The target is the DSBA oxidoreductase from Halococcus, possibly a single domain of it.

Target sequence: MTEYVDYSCPHCRDYALNTFPQIRREFVASGAVRYVHHDFPIPVNDWSRPAANAAREVQRLGGDQAMFAYTVALFRRQDDFSHGLFKDLAAELNANIDGEKVRQAAKTGAYCKLLNAEAKQASDRGVSATPTVYVNEEKLEAPSANSLIDAIEKAQ

Starting minibinder: GMSPEEKEKLREAKAAFEAIEKEVEALHAAKDYDKMLDILDAAIEKYPPVRAKFLMLQATLLMKGALEIDVLRPGETFEQRERRIRR

The predicted pose of the binder on its target:
């Protein structure tokens, strides 16, 4: 399962906080689900790219689990985005994550080449909105939990 | 500066985190994932001062069994990622 994400998109927030938790609970007892995150800053607003850069620095400092937790933390605070928030949320995840490095990555666009490459790949694949979710080759735009579960079961 | 009230809430939240961490780790070991997630979801809402720590704990426990999460790494092509995540 692959998701294309803009951290400033309200529909991505709803997916992360409401839809995905239903999917996660449905499959946690029955087996593993492979989840692949793609950045796709449209951008929705001026914070889309800084947030994506912050999350990539969190990934570098704390691994994929830290980035996943940070994504949820960002969506819960989507209305409050600032360089200070990016720093504070990152430091709160784990004492070993240097929030100042996360702030600097957001301010300088440290991952701009990676993010541009991801956006180009998404556009070449025909992605034009967020969230867009693929289950193998099945494209789902802003899917419900039920439609995702159905797609995942068909693909197994 | 934090007020005395804010300091007490932080202290209570940190103590709750330590207790709940032990509880959900035991539930994970017992494979009682539904109860584990119920407790974590409630804790994430109940304890704002340590919410990020609970989110980190949740991600950690999910990735130890039921959920594989991957992102494109710096300098990696999509074909290279596909080969890396296929096992």
């Amino acid at each position: 399962m692959t998701e294309y994400v803009d951290y400033s998109c309200p529909h991505c927030r709803d997916y992360a906080l409401n839809t995905f938790p239903q999917i996660r609970r449905e499959f946690v007892a029955s087996g593993a689900v492979r989840y692949v995150h793609h950045d796709f800053p449209i951008p929705v607003n001026d914070w889309s790219r800084p947030a994506a850069n912050a999350a990539r620095e969190v990934q570098r400092l704390g691994g994929d689990q830290a980035m996943f937790a940070y994504t949820v933390a960002l969506f819960r605070r989507q209305d409050d985005f600032s360089h200070g928030l990016f720093k504070d949320l990152a430091a709160e995840l784990n004492a070993n994550i240097d929030g100042e490095k996360v702030r600097q990555a957001a301010k300088t666009g440290a991952y701009c080449k990676l993010l541009n490459a991801e956006a180009k790949q998404a556009s070449d694949r025909g992605v034009s909105a967020t969230p867009t979710v693929y289950v193998n080759e099945e494209k789902l735009e802003a899917p419900s939990a039920n439609s995702l579960i159905d797609a995942i079961e068909k693909a197994q | 500066g934090m007020s005395p009230e804010e300091k007490e809430k932080l202290r209570e939240a940190k103590a709750a985190f330590e207790a709940i961490e032990k509880e959900v780790e035991a539930l994970h070991a017992a494979k009682d994932y539904d109860k584990m997630l119920d407790i974590l979801d409630a804790a994430i809402e109940k304890y704002p001062p340590v919410r990020a720590k609970f989110l980190m704990l949740q991600a950690t426990l999910l990735m130890k069994g039921a959920l594989e999460i991957d992102v494109l790494r710096p300098g990696e092509t999509f074909e290279q990622r596909e080969r890396r995540i296929r096992r």

All structures and binding outcomes here are computed predictions, and none comes from an experiment.

The first variant is D70->F, on the binder's strand, where the aspartate pairs through its backbone with target Y35 and H37. Predicted affinity increases. F70 keeps the pairing and lays its ring against target R34 and V36, probably helping by covering the valine and the aliphatic stem of the arginine. This variant becomes the parent.

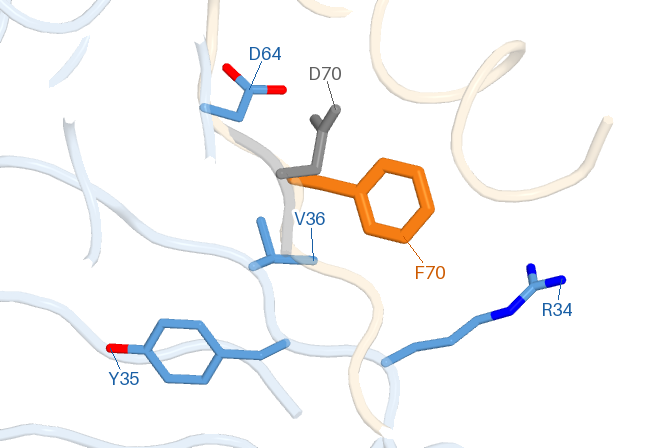
Binder D70->F near target R34, Y35, V36 and D64, with the old side chain gray, the new one orange and target residues blue. Dashes in these pictures mark polar contacts in a single prediction; the text goes by what most predictions agree on, which may be fewer bonds.

In M56->L/V71->I, the methionine of binder helix 3 starts out against target Q65 and A66, and the loop valine against target H37, Q59 and M67. The modelled interaction gets stronger. L56 extends its contacts to target A69 and L93, while I71 retains H37 and M67. A better hydrophobic fit may outweigh the loss of a backbone hydrogen bond between binder A66 and target V33. Neither mutation can be credited alone, and both are carried forward.

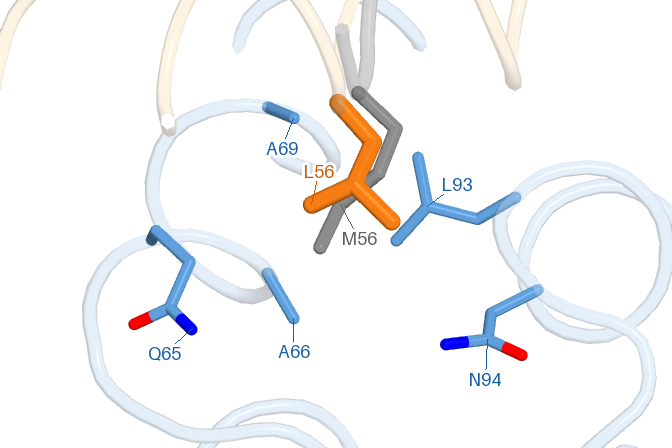
Binder M56->L beside target Q65, A66, A69, L93 and N94.

D41->A/F78->R replaces a helix 2 aspartate that forms salt bridges with target R24 and R25, and a helix 4 phenylalanine resting on target A117, E118 and Q121. The pair is predicted to be deleterious. A41 makes no lasting contact, R78 reaches only Q121, and binder R81 loses its salt bridge to target E118. The lost charge pairing, the lost aromatic cover or both could be responsible.

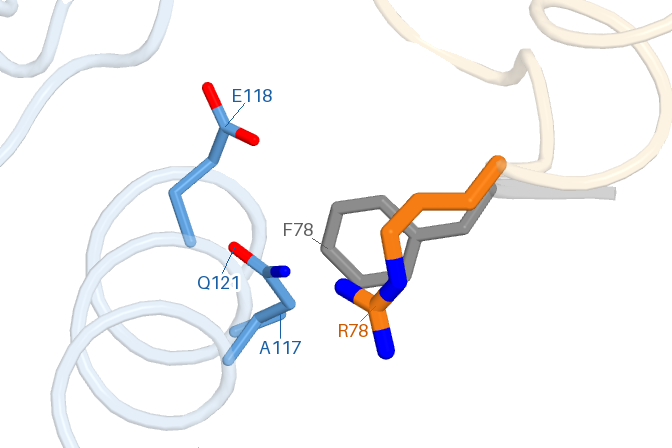
Binder F78->R with target A117, E118 and Q121.

I69->V/R73->D alters a strand residue lying against target Y35 and F68, and a loop arginine paired with target D64. Predicted affinity is essentially unchanged, so the parent stays. V69 touches the same aromatic rings. D73 sits near the like charge of D64 but hydrogen-bonds to target Q59, and binder L67 and I71 pick up contacts. These gains may offset the lost salt bridge, which appears dispensable in this setting.

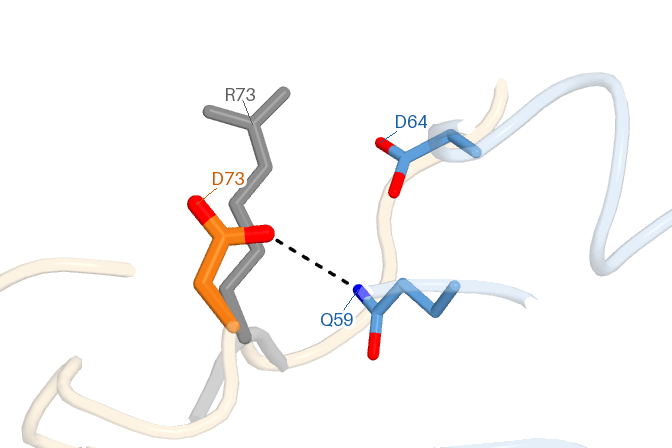
Binder R73->D near target Q59 and D64.

A52->G/A66->V changes a helix 3 alanine that touches target E92 and L93, and an alanine just before the binder's strand that only grazes target V28, G31 and A32. This variant comes out ahead in the prediction and becomes the parent. V66 restores the backbone hydrogen bond to target V33. G52 makes little contact, but neighboring binder K53 gains a backbone hydrogen bond to target E92. Glycine may let the helix approach more closely, and valine may favor an extended backbone, though their effects are not separated.

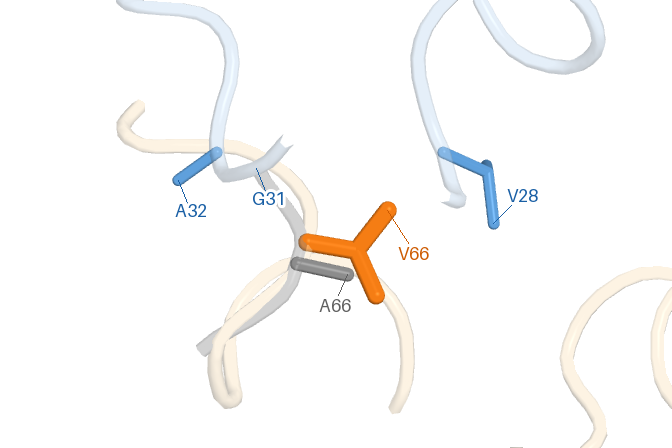
Binder A66->V alongside target V28, G31 and A32.

Before I71->Y/I85->L, the loop isoleucine contacts target H37 and M67, while the helix 4 isoleucine touches target V36 and hydrogen-bonds through its backbone to target R34. The combination is predicted to be neutral and is not kept. L85 reproduces the old contacts. Y71 adds contact with target D64 and a hydrogen bond to the backbone of target F68, but binder L72 loses target L114, so the gains and losses may cancel.

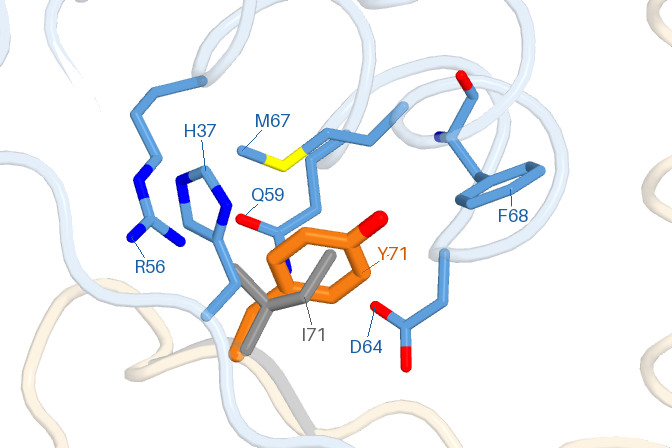
Binder I71->Y among target H37, R56, Q59, D64, M67 and F68.

F70->Y adds a hydroxyl to the binder ring that covers target R34 and V36. The modelled interaction is about as strong as before, and the parent keeps phenylalanine. Y70 has the same side-chain contacts and backbone pairing, with no new partner for its hydroxyl. The ring itself seems to be what matters.

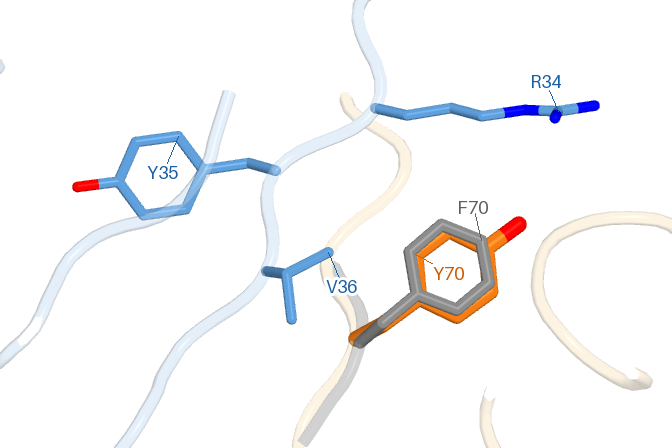
Binder F70->Y next to target R34, Y35 and V36.

R51->Y/L62->D acts on helix 3, where the arginine lies against target R76 despite their like charges and the leucine lies against target R24. Predicted affinity decreases. Y51 contacts target A73 and R76, and D62 forms a salt bridge with R24, but binder D41 loses its own bridge to that arginine. The new charge pair may merely displace an existing one while sacrificing the leucine's nonpolar surface.

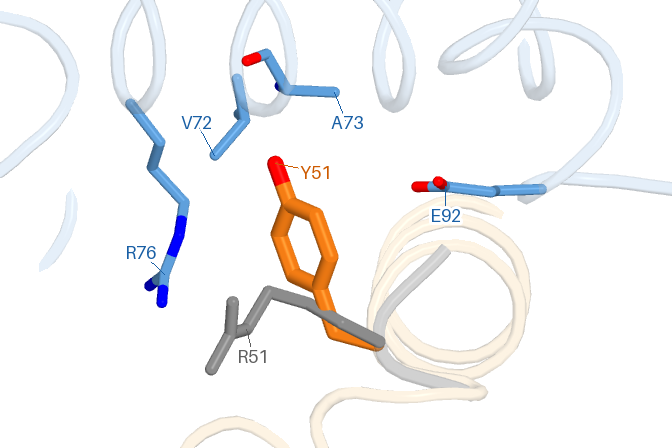
Binder R51->Y with target V72, A73, R76 and E92.

With G52->F/R73->A, the starting points are a glycine in faint contact with target E92 and L93 and the loop arginine paired with target D64. The result is expected to be a weaker binder. F52 reaches target A73, L89, E92 and L93, yet the backbone bond from binder K53 to E92 disappears. The binder's new alanine only brushes target Q59 and L114. The bulky ring may hold the helix away from the target, although the missing salt bridge could also contribute.

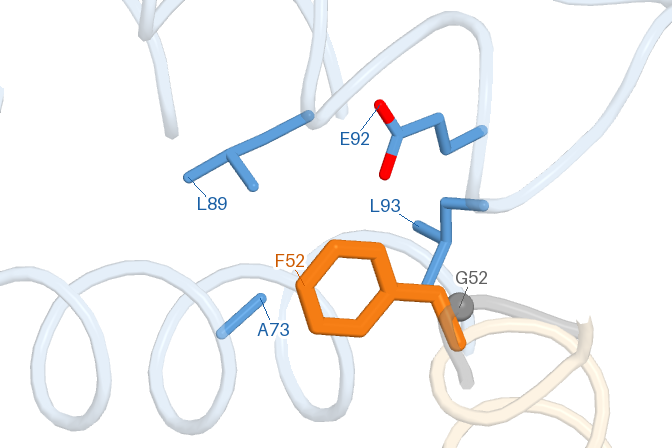
Binder G52->F beside target A73, L89, E92 and L93.

L67->M exchanges a strand leucine that sits against target F20 and R24. Predicted affinity holds roughly steady, and the leucine stays. M67 in the binder touches the same residues, suggesting that either nonpolar side chain fills this space adequately.

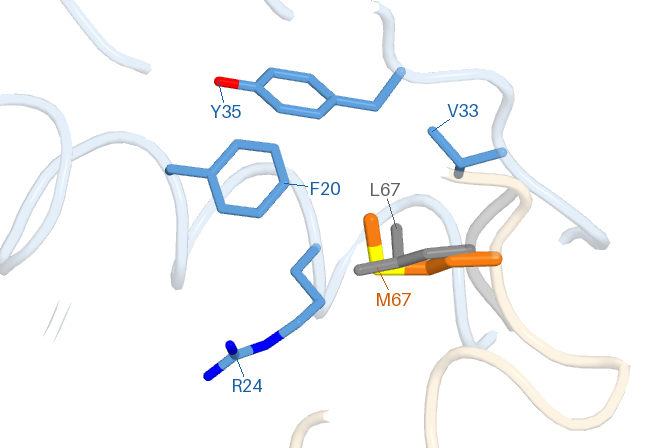
Binder L67->M near target F20, R24, V33 and Y35.

A59->R/R73->W replaces a helix 3 alanine nestled against target Q65, F68 and A69, along with the arginine that bridges to target D64. The variant comes out behind in the prediction. R59 still touches F68 and A69 but brings its charge near target R24, and binder L67 shifts from target F20 to F27. W73 contacts target Q59 and hydrogen-bonds to D64. Crowding and repulsion at the former alanine site are plausible causes, though the tryptophan's share is unknown.

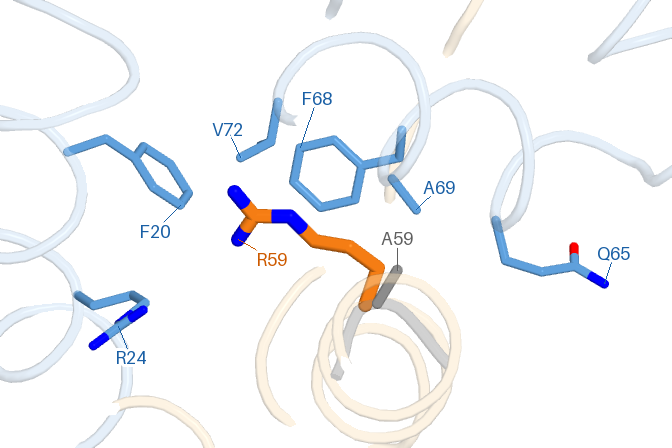
Binder A59->R amid target F20, R24, Q65, F68, A69 and V72.

R51->W/V66->T mutates the binder arginine beside target R76 and the valine whose backbone pairs with target V33. The modelled interaction gets weaker. W51 touches target A73, R76 and L89 and hydrogen-bonds to target E92, while T66 keeps the pairing and adds target V28. However, binder L37 and D41 both lose hold of target R24. Since the D41 bridge also breaks in the variant containing Y51, a large ring here may disturb the seating of helix 2.

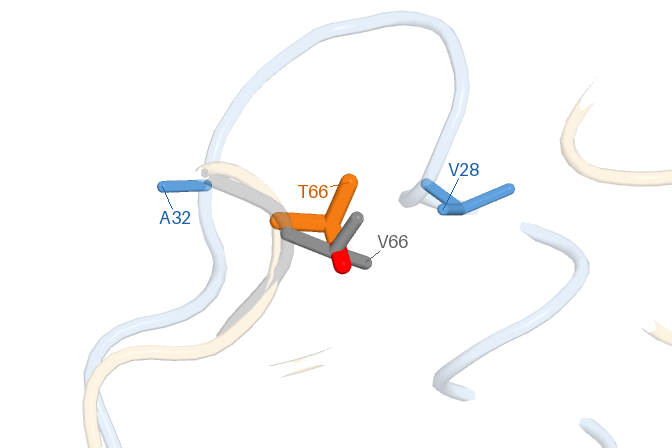
Binder V66->T next to target V28 and A32.

In L37->D/R73->Y, the original helix 2 leucine lies along target R24 and R25, and the original arginine pairs with target D64. These mutations are predicted to be deleterious together. D37 forms a salt bridge with R24 but gives up the leucine's nonpolar contacts. Y73 settles against target Q59 and L114, while binder L72 loses target L114 and E118 and binder P74 loses target Y111. Poorer cover of the arginines or a displaced loop could explain the decline.

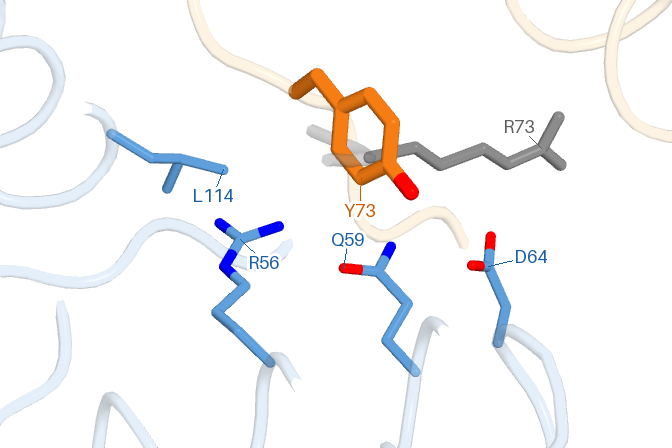
Binder R73->Y with target R56, Q59, D64 and L114.

L55->N/R73->T changes the helix 3 leucine resting on target V72 and A73, as well as the loop arginine paired with target D64. Predicted affinity decreases sharply. N55 only skims target A69, R76 and L93, T73 makes little contact, and binder K53 loses its backbone bond to target E92. Because other replacements of R73 accompany smaller losses or none, the likelier main cause is putting a polar amide on a hydrophobic patch, though that mutation is never tested alone.

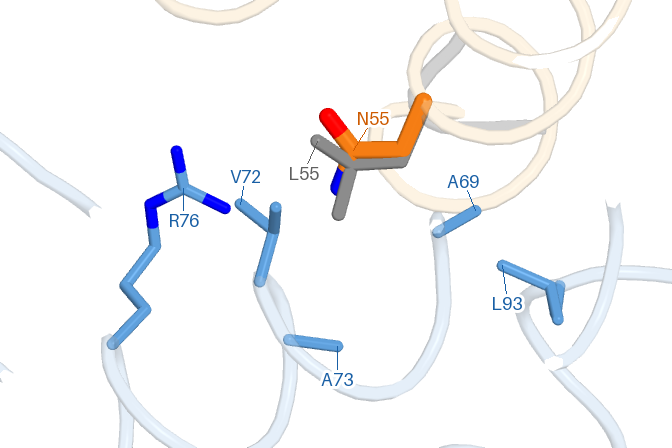
Binder L55->N near target A69, V72, A73, R76 and L93.

E68->Y/F70->Y alters the binder's strand, where the glutamate forms a salt bridge with target R34 and the phenylalanine covers target R34 and V36. The prediction puts this variant about level with the parent, which is retained. Y68 trades the bridge for contact with target A32 and R34, and both tyrosines preserve the backbone pairing. As F70->Y alone is neutral, the glutamate's charge appears replaceable by aromatic contact.

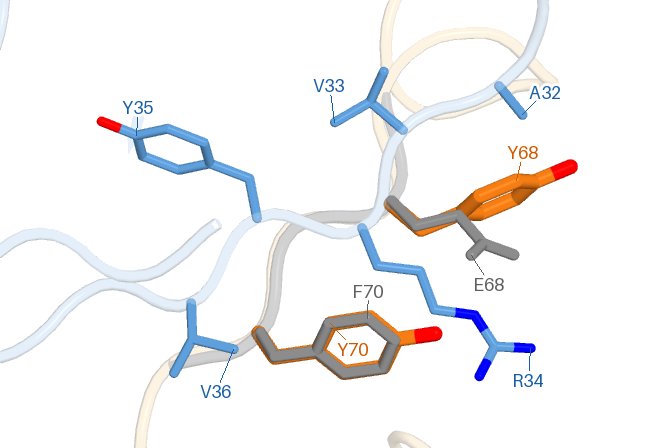
Binder E68->Y/F70->Y along target A32, V33, R34, Y35 and V36.

The best design overall carries A52->G/M56->L/A66->V/D70->F/V71->I. It is expected to be a much stronger binder than the starting design, and its interface is modelled with confidence.

Final sequence: GMSPEEKEKLREAKAAFEAIEKEVEALHAAKDYDKMLDILDAAIEKYPPVRGKFLLLQATLLMKGVLEIFILRPGETFEQRERRIRR

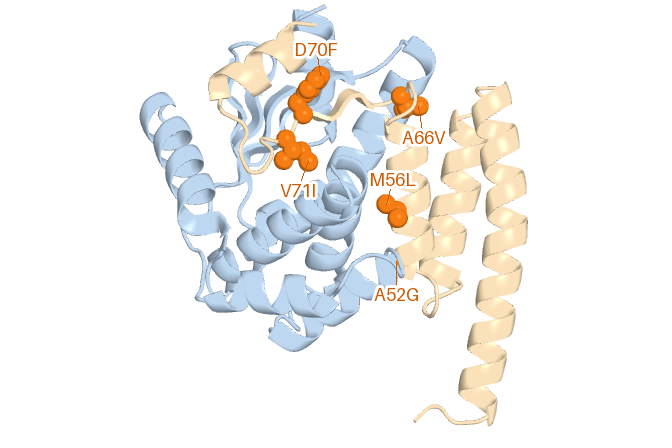
The final complex, with the target pale blue, the binder pale orange and side chains that differ from the start as orange spheres.

The predictions favor a binder that pairs its backbone with target V33, Y35 and H37 through positions 66, 68 and 70. An aromatic ring at binder position 70, over target R34 and V36, is the only gain traced to a single mutation. Nearby, the binder tolerates leucine or methionine at 67, isoleucine or valine at 69, glutamate or tyrosine at 68, and isoleucine or tyrosine at 71.

Against the target helix spanning Q65 to A73, the predictions favor leucines at binder positions 55 and 56 and small residues at 52 and 59. Target R24 and R25 appear best served by the charge of binder D41 together with the nonpolar surfaces of binder L37 and L62. Binder F78 is worth keeping against target A117, E118 and Q121, and arginine is a reasonable but apparently optional choice at binder position 73.

The binder mutations to avoid, judging from paired changes, are a polar residue at 55, bulk at 51, 52 or 59, and aspartate in place of the leucines beside target R24. In these models, a new contact tends not to help when the variant also breaks an established one.